# Shaping a nanobody against a blue copper domain

The nanobody covers a patch of loops on a bacterial blue (type 1) copper domain-containing protein, where aromatic rings and prolines lie among charged side chains. All structures and binding changes described here come from computation, not experiment.

Target sequence: METSMSTETQEAPAASTETLVATDDSASMSEGAEVEIEDFAYVSAAITIKVGTTVTWTNKDSVRHTVSSDTGLFESGLFGKGESFSHTFTEAGTFTYHCAPHPYMKGTVIVE

Starting nanobody: EVQLQESGGGLVQAGGSLRLSCAASGRTFRLYIMGWFRQAPGKEREFVAEIILIDGATYYADSVKGRFTISRDNAKNTVYLQMNSLKPEDTAVYYCAAGFRDERPFAYWGQGTQVTVSS

Predicted complex (target, then binder):
Amino acid sequence: METSMSTETQEAPAASTETLVATDDSASMSEGAEVEIEDFAYVSAAITIKVGTTVTWTNKDSVRHTVSSDTGLFESGLFGKGESFSHTFTEAGTFTYHCAPHPYMKGTVIVE
Amino acid sequence: EVQLQESGGGLVQAGGSLRLSCAASGRTFRLYIMGWFRQAPGKEREFVAEIILIDGATYYADSVKGRFTISRDNAKNTVYLQMNSLKPEDTAVYYCAAGFRDERPFAYWGQGTQVTVSS
């Protein structure tokens, strides 16, 4: 149950994937944004996106991490080096998240 | 000052067991996140296991899950790594590492202890 691939706002905790694969790193489509996980940090820790944007997190650390919504709206489960998690934000708002085993790691997605 | 001292490394035959110990000092023990990493010659250091001492949660690398167990003794301010069913590919220098939940994890490192698994 640790893998969340939600693509709809109503399925925030479930991992509904709107992209079939967690491989592409491109924010060039203006509909995607990328966040790297490196050195126990989300990079960038805060991003601003438009409604409908898919954000993809890619873990660069050898330690496994999660992308866990502070309110339970999305949850990646643990994923390892080179693996990715994606979530599409379909409602405006401010969405904070953390790494479950390492809550020092905090991030924010601002959706407008 | 946080200090970490590993012990328990050595030579063991494949299929055997070892228990590593890491004694921690300098801060209140239950506030630590503690873990083990290992580095084989010519390879990057890799995560092995972690324990969050305040709540006892544990996490493992896939390569050791089911064979290794991380545990603690709060009275001795010590974390253990029980390594069972050892394989030659487990040969590495094992490092104890520590940090805190509200700070950067794994900011403090021990000197390492050699584990060698002979076939």
């Amino acid at each position: 149950m640790e893998t969340s691939m939600s693509t709809e706002t109503q399925e925030a905790p479930a991992a509904s994937t709107e992209t079939l694969v967690a491989t592409d790193d491109s924010a060039s489509m203006s509909e995607g944004a990328e966040v790297e996980i490196e050195d126990f940090a989300y990079v960038s820790a805060a991003i601003t996106i438009k409604v409908g944007t898919t954000v993809t997190w890619t873990n660069k650390d050898s330690v496994r991490h999660t992308v866990s919504s502070d309110t339970g709206l999305f949850e990646s489960g643990l994923f390892g080096k080179g693996e990715s998690f994606s979530h599409t934000f379909t409602e405006a708002g401010t969405f904070t998240y953390h790494c479950a085993p390492h809550p020092y790691m905090k991030g924010t997605v601002i959706v407008e | 000052e946080v200090q970490l001292q590993e012990s328990g490394g050595g030579l063991v035959q494949a299929g055997g067991s070892l228990r590593l110990s890491c004694a921690a000092s300098g801060r209140t023990f239950r506030l630590y996140i503690m873990g083990w990493f290992r580095q084989a010659p010519g390879k990057e250091r890799e995560f092995v296991a972690e324990i969050i001492l305040i709540d006892g949660a544990t996490y493992y690398a896939d390569s050791v899950k089911g064979r290794f167990t991380i545990s603690r003794d709060n009275a001795k301010n010590t974390v253990y790594l029980q390594m069972n069913s050892l394989k030659p590919e487990d040969t590495a220098v094992y490092y104890c590492a520590a940090g805190f939940r509200d700070e950067r994890p794994f900011a403090y490192w021990g000197q390492g202890t050699q584990v060698t698994v002979s076939s």

Numbering is sequential along each chain and follows no antibody scheme. Initially, the binder's framework meets target V63 and R64, its CDR2 loop meets L78, P101 and H102, and its CDR3 loop covers D39, F40 and H102 through Y104. Each mutant is built from and compared with the current lead, at first the starting nanobody. Swaps always name binder residues.

## 1. L53V and R104E

What follows from shortening a CDR2 leucine and reversing a CDR3 charge?

Result: L53V with R104E is predicted to impair binding. Binder L53 has no steady contact, whereas R104 forms a salt bridge with target D39 and rests against target Y104. Glutamate cannot keep that bridge, but the mutant has no reliable modelled position, and neither swap can be blamed alone.

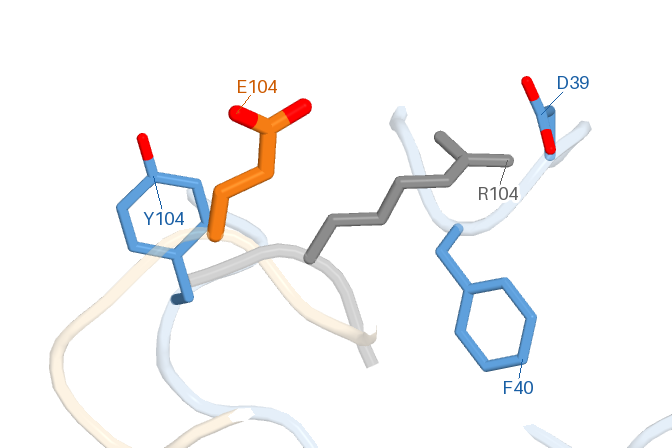
R104E near target D39, F40 and Y104, with the old side chain gray, the new one orange and target residues blue. Each close-up shows one of several predicted models, with close polar atoms joined by dashes; the text counts only contacts that most of the models share.

## 2. E50P

How does proline fare in place of a CDR2 glutamate?

Result: E50P ranks far worse. Binder E50 lies against target H102 and hydrogen-bonds to it, while the mutant cannot be placed with confidence. Proline's side chain offers no such bond, and its ring may also distort the backbone.

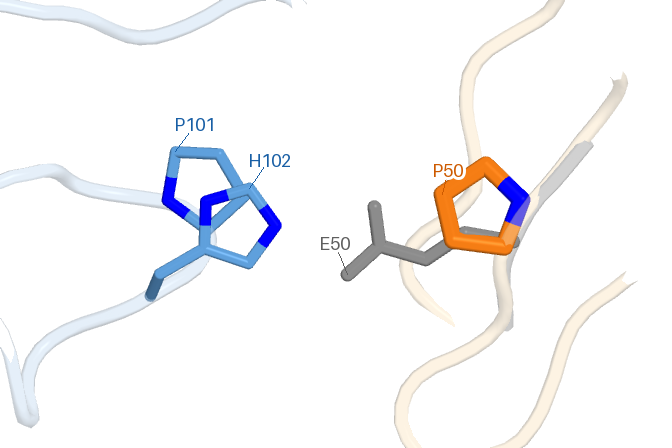
E50P overlaid on the earlier pose, near target P101 and H102.

## 3. A57S and R104E

What if the charge reversal comes with a CDR2 serine?

Result: A57S with R104E ranks about the same and is not kept. Neither residue at binder position 57 makes steady contact. Binder E104 loses the bridge to target D39 but still meets target Y104. The pose shifts: binder Y32 engages target P101 and P103, while binder R101 loses its backbone hydrogen bond to target Y104. The new contacts may offset the losses.

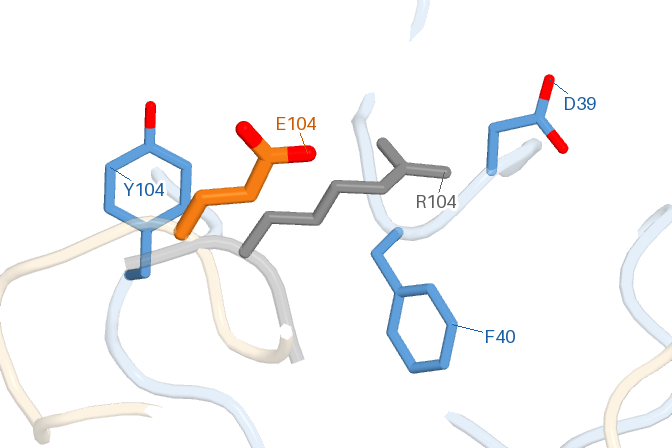
R104E beside target D39, F40 and Y104.

## 4. I52V and D102T

What happens when a CDR2 isoleucine shrinks and a CDR3 aspartate becomes threonine?

Result: I52V with D102T leaves predicted binding about level, so the current lead stays. Binder I52 packs against target P101, which valine only grazes, and position 102 just brushes target Y104 either way. Binder Y32 gains packing on target P103, perhaps compensating, while binder R101 loses its backbone bond.

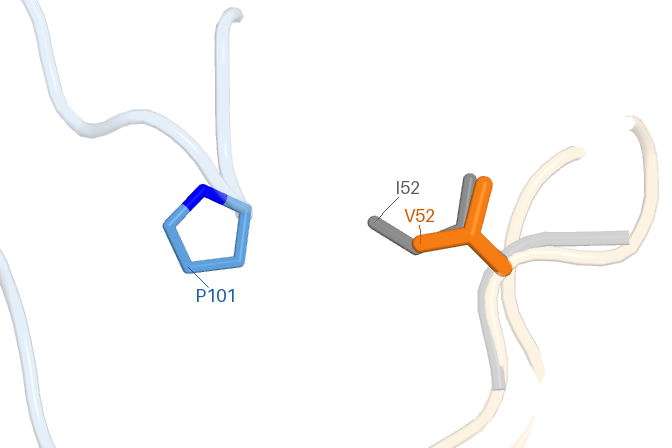
I52V beside target P101.

## 5. F106P

What does exchanging a CDR3 phenylalanine for proline do?

Result: F106P is computed to be unfavorable. Binder F106 sits against target F40, and the mutant's placement is uncertain. Proline probably cannot reproduce the fit between these two nonpolar aromatic rings.

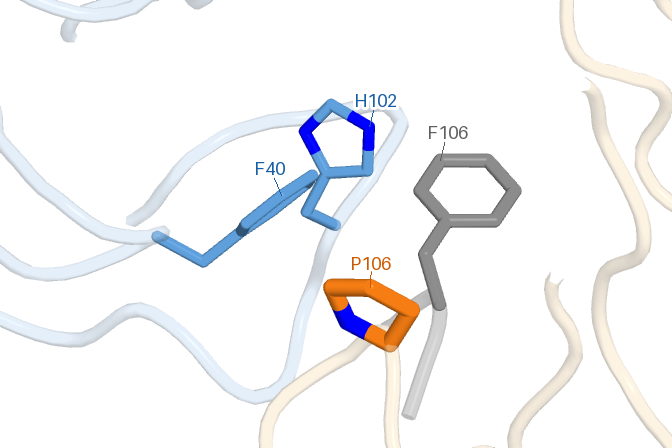
F106P near target F40 and H102.

## 6. R101W

How does tryptophan compare with arginine at this CDR3 position?

Result: The R101W mutant is expected to be a weaker binder. Binder R101 leans on target P103 and shares a backbone hydrogen bond with target Y104. Tryptophan could in principle do both, but no dependable pose emerges, perhaps because its rigid rings fit less easily than a flexible chain.

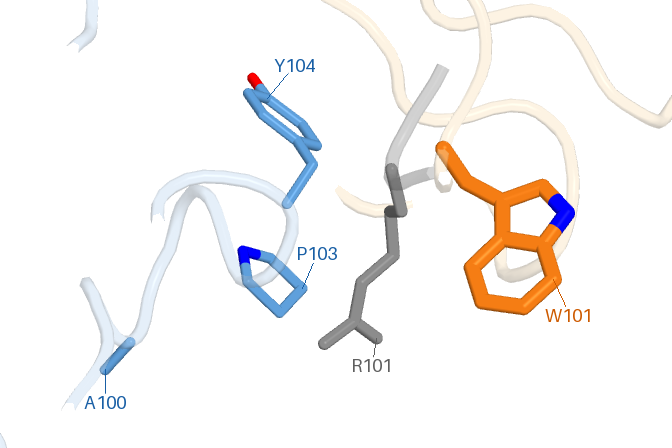
R101W near target A100, P103 and Y104.

## 7. I52W and E103F

What comes of adding aromatic rings to both CDR2 and CDR3?

Result: I52W with E103F is predicted to bind worse. Binder I52 rests on target P101, and binder E103 hardly reaches target Y104. Added bulk may crowd the interface, but the mutant's contacts are unresolved and the two effects cannot be separated.

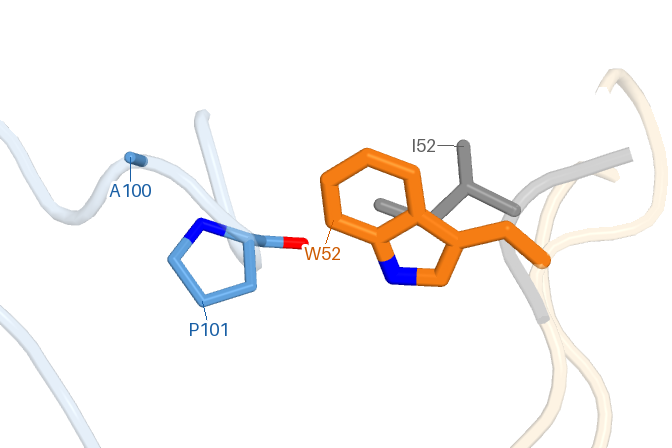
I52W beside target A100 and P101.

## 8. P105R

What if a CDR3 proline becomes arginine?

Result: P105R is predicted to impair binding severely. Binder P105 nestles among target F40, H102 and Y104, whose aromatic faces suit a compact nonpolar ring. The mutant finds no convincing pose, plausibly because arginine is too long and polar for this space.

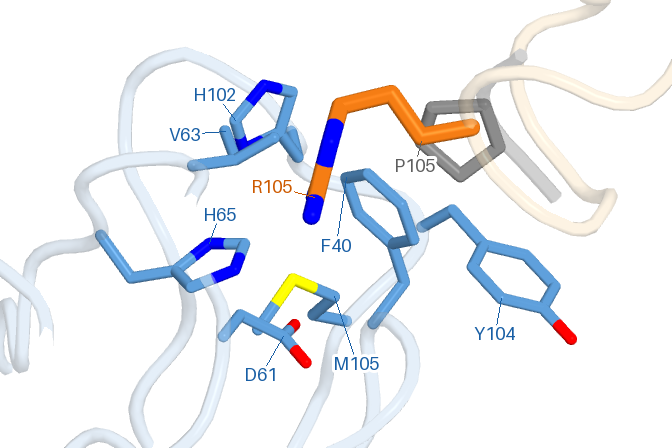
P105R overlaid on the earlier pose, among target residues including F40, H102 and Y104.

## 9. I33P and E103D

How does a CDR1 proline fare alongside a shorter CDR3 acid?

Result: I33P with E103D ranks worse. Binder I33 and E103 only skim target P101 and Y104, respectively, and the mutant cannot be positioned reliably. Such faint contacts do not explain the loss, though proline might disturb the backbone.

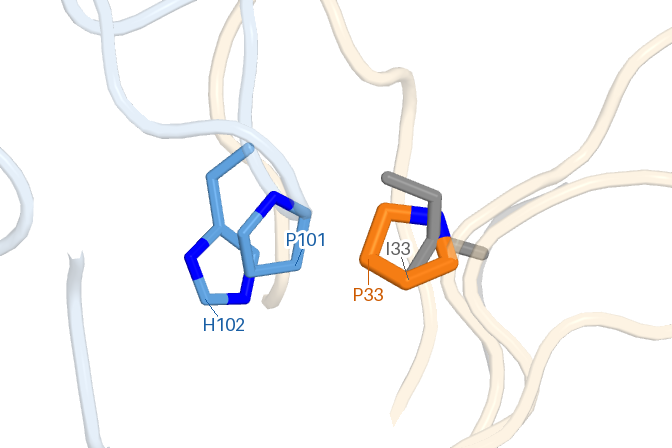
I33P overlaid on the earlier pose, near target P101 and H102.

## 10. P105Y

What does tyrosine do in the CDR3 proline's place?

Result: P105Y is computed to be highly unfavorable. Proline's packing against target F40, H102 and Y104 gives way to an uncertain pose. Aromatic neighbours might seem to suit tyrosine, but it probably lacks the right size and backbone shape.

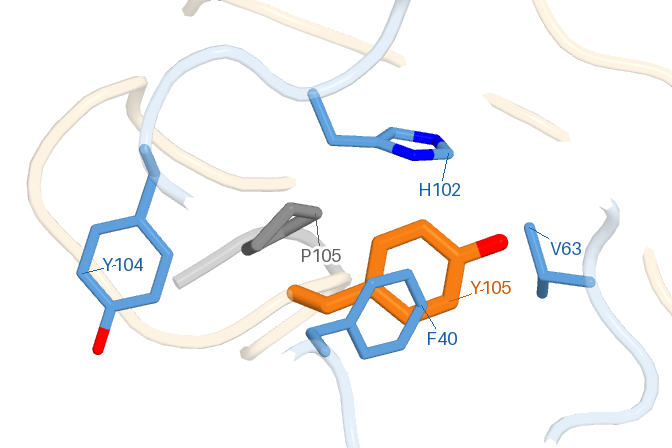
P105Y overlaid on the earlier pose, near target F40, V63, H102 and Y104.

## 11. P105T and F106V

How do two small, branched residues perform in CDR3?

Result: P105T with F106V is predicted to bind far worse. Both original residues touch target F40, and binder P105 also meets target H102 and Y104. The mutant has no trustworthy pose. Lost packing or altered loop shape could be responsible, through either swap or both.

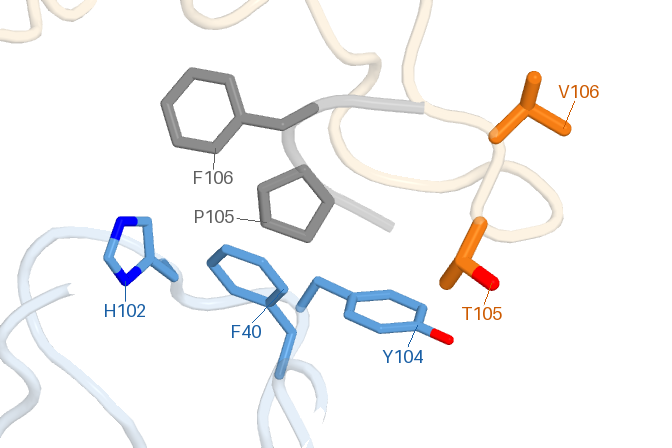
P105T and F106V overlaid on the earlier pose, near target F40, H102 and Y104.

## 12. D102F

What if a CDR3 aspartate becomes phenylalanine?

Result: D102F is computed to be roughly neutral and is not carried forward. Binder D102 scarcely contacts target Y104, whereas phenylalanine settles against target P103. An added nonpolar contact thus need not bring a predicted gain.

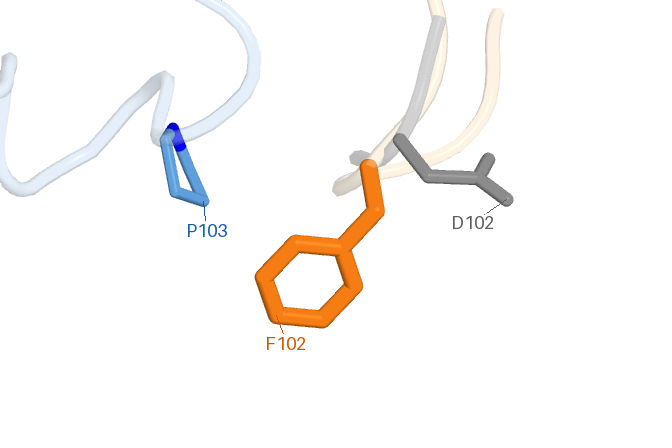
D102F beside target P103.

## 13. F106H

How does histidine compare with phenylalanine in CDR3?

Result: The F106H mutant is expected to be a much weaker binder. Phenylalanine packs against target F40, but histidine yields no clear placement. Although aromatic, it is smaller and more polar, which probably suits that partner poorly.

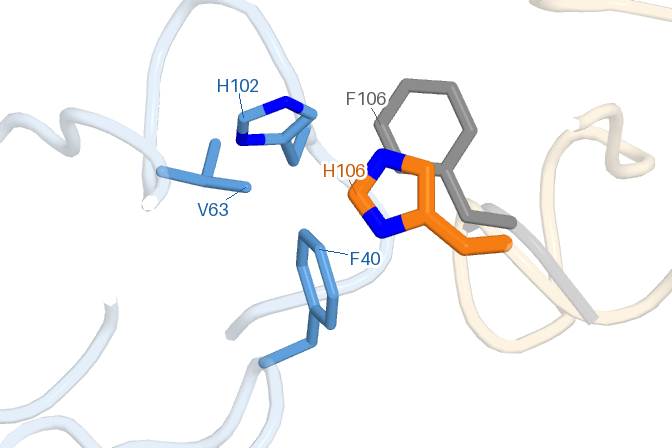
F106H overlaid on the earlier pose, near target F40, V63 and H102.

## 14. I33M

What follows from replacing a CDR1 isoleucine with methionine?

Result: I33M is predicted to improve binding, and this mutant becomes the current lead. Position 33 trades a glancing contact with target P101 for one with H102. Next door, binder Y32 gains a hydrogen bond to the target P101 backbone and packing on P103. Binder I52 loses its packing on target P101, and binder R101 its backbone bond. Flexible, unbranched methionine may help its neighbours settle, though similar Y32 contacts bring no net gain in mutant 3.

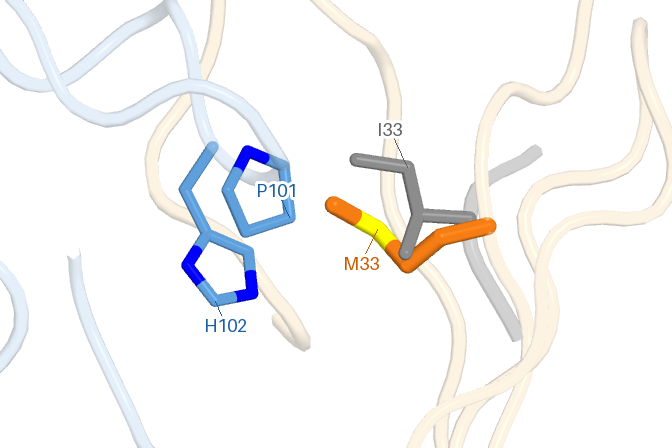
I33M near target P101 and H102.

## 15. Y32L and D102P

With M33 in place, what do a CDR1 leucine and a CDR3 proline do?

Result: Y32L with D102P ranks far below the current lead. Binder Y32 holds target P101 and P103, while binder D102 only grazes target Y104. Leucine lacks tyrosine's ring and hydroxyl, and proline may bend CDR3. Either could explain why the mutant's pose is doubtful.

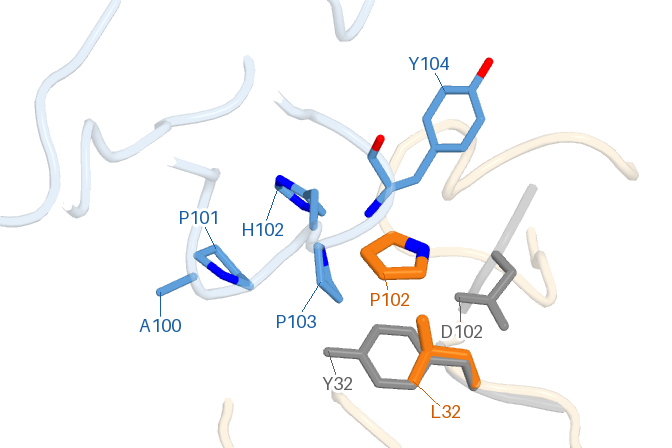
Y32L and D102P overlaid on the earlier pose, near target A100 through Y104.

## 16. D102G and F106Y

What if CDR3 takes a glycine and a tyrosine?

Result: D102G with F106Y is predicted to impair binding greatly. Binder D102 has little contact, F106 presses on target F40, and the mutant's arrangement is unclear. The added hydroxyl may be hard to bury, or glycine may loosen the loop.

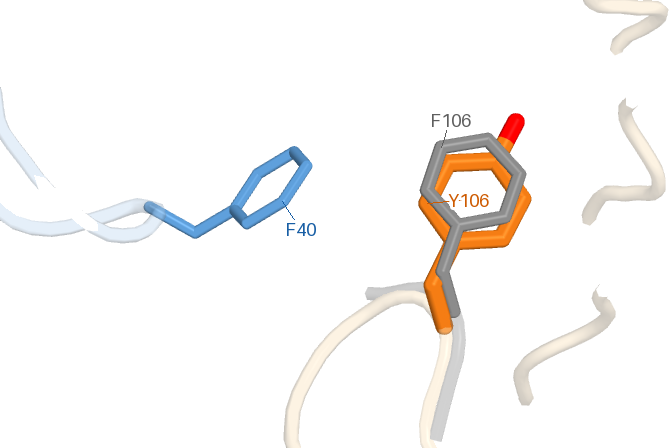
F106Y overlaid on the earlier pose, beside target F40.

## 17. Y59I and R104K

How does a CDR2 isoleucine fare together with a CDR3 lysine?

Result: Y59I with R104K is predicted to bind far better, and both swaps are kept. Binder I59 retains tyrosine's contacts with target L78 and P101 and adds R64. Binder K104 preserves the bridge to target D39 and the contact with Y104, adding packing against D39 and F40.

Elsewhere, binder E44 gains a salt bridge with target K81 and binder E50 packs against target H102, although binder D62 approaches the like-charged target E83. The slimmer side chains may allow closer seating, but neither earns the credit alone.

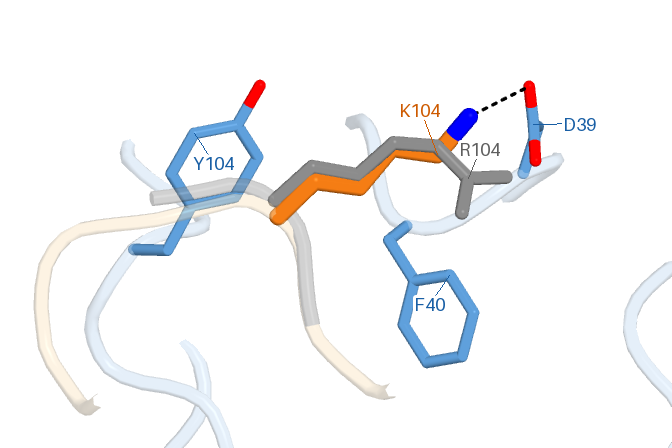
R104K beside target D39, F40 and Y104.

## What this target wants

The best design overall carries I33M, Y59I and R104K. It ranks far better than the start and has a confidently predicted interface.

Final nanobody: EVQLQESGGGLVQAGGSLRLSCAASGRTFRLYMMGWFRQAPGKEREFVAEIILIDGATIYADSVKGRFTISRDNAKNTVYLQMNSLKPEDTAVYYCAAGFRDEKPFAYWGQGTQVTVSS

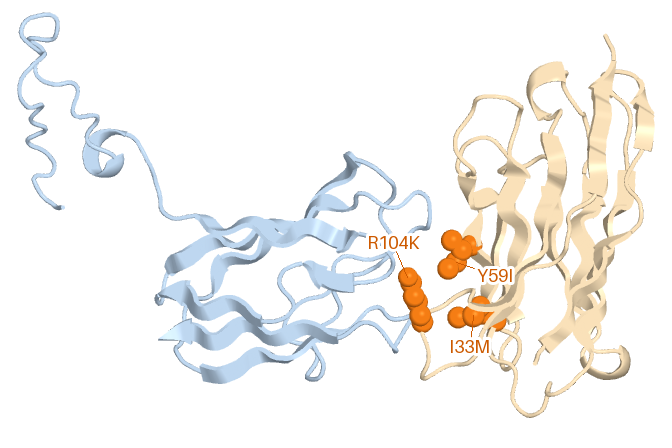
The final complex, with the target pale blue, the binder pale orange and the side chains changed by I33M, Y59I and R104K as orange spheres.

The predictions favor a compact proline at binder position 105, among target F40, H102 and Y104, and a nonpolar phenylalanine at 106, against F40. Around this core, they favor binder E50 hydrogen-bonding to target H102, flexible R101 against target P103, and methionine at 33 beside Y32, which engages target P101 and P103. Branched, nonpolar I59 and positive K104 are favored as a pair. The binder framework also takes part, though untested by swaps: F37 and F47 cover target V63, while E44 and D62 pair with target K81 and R64.

Position 102 looks more forgiving, as do valine at 52 and serine at 57 in the pairs tried. The predictions argue against replacing P105 or F106, putting proline at 50, or placing tryptophan at 101. Less certainly, because each comes with a second swap, they also disfavor tryptophan at 52 and proline at 33 or 102.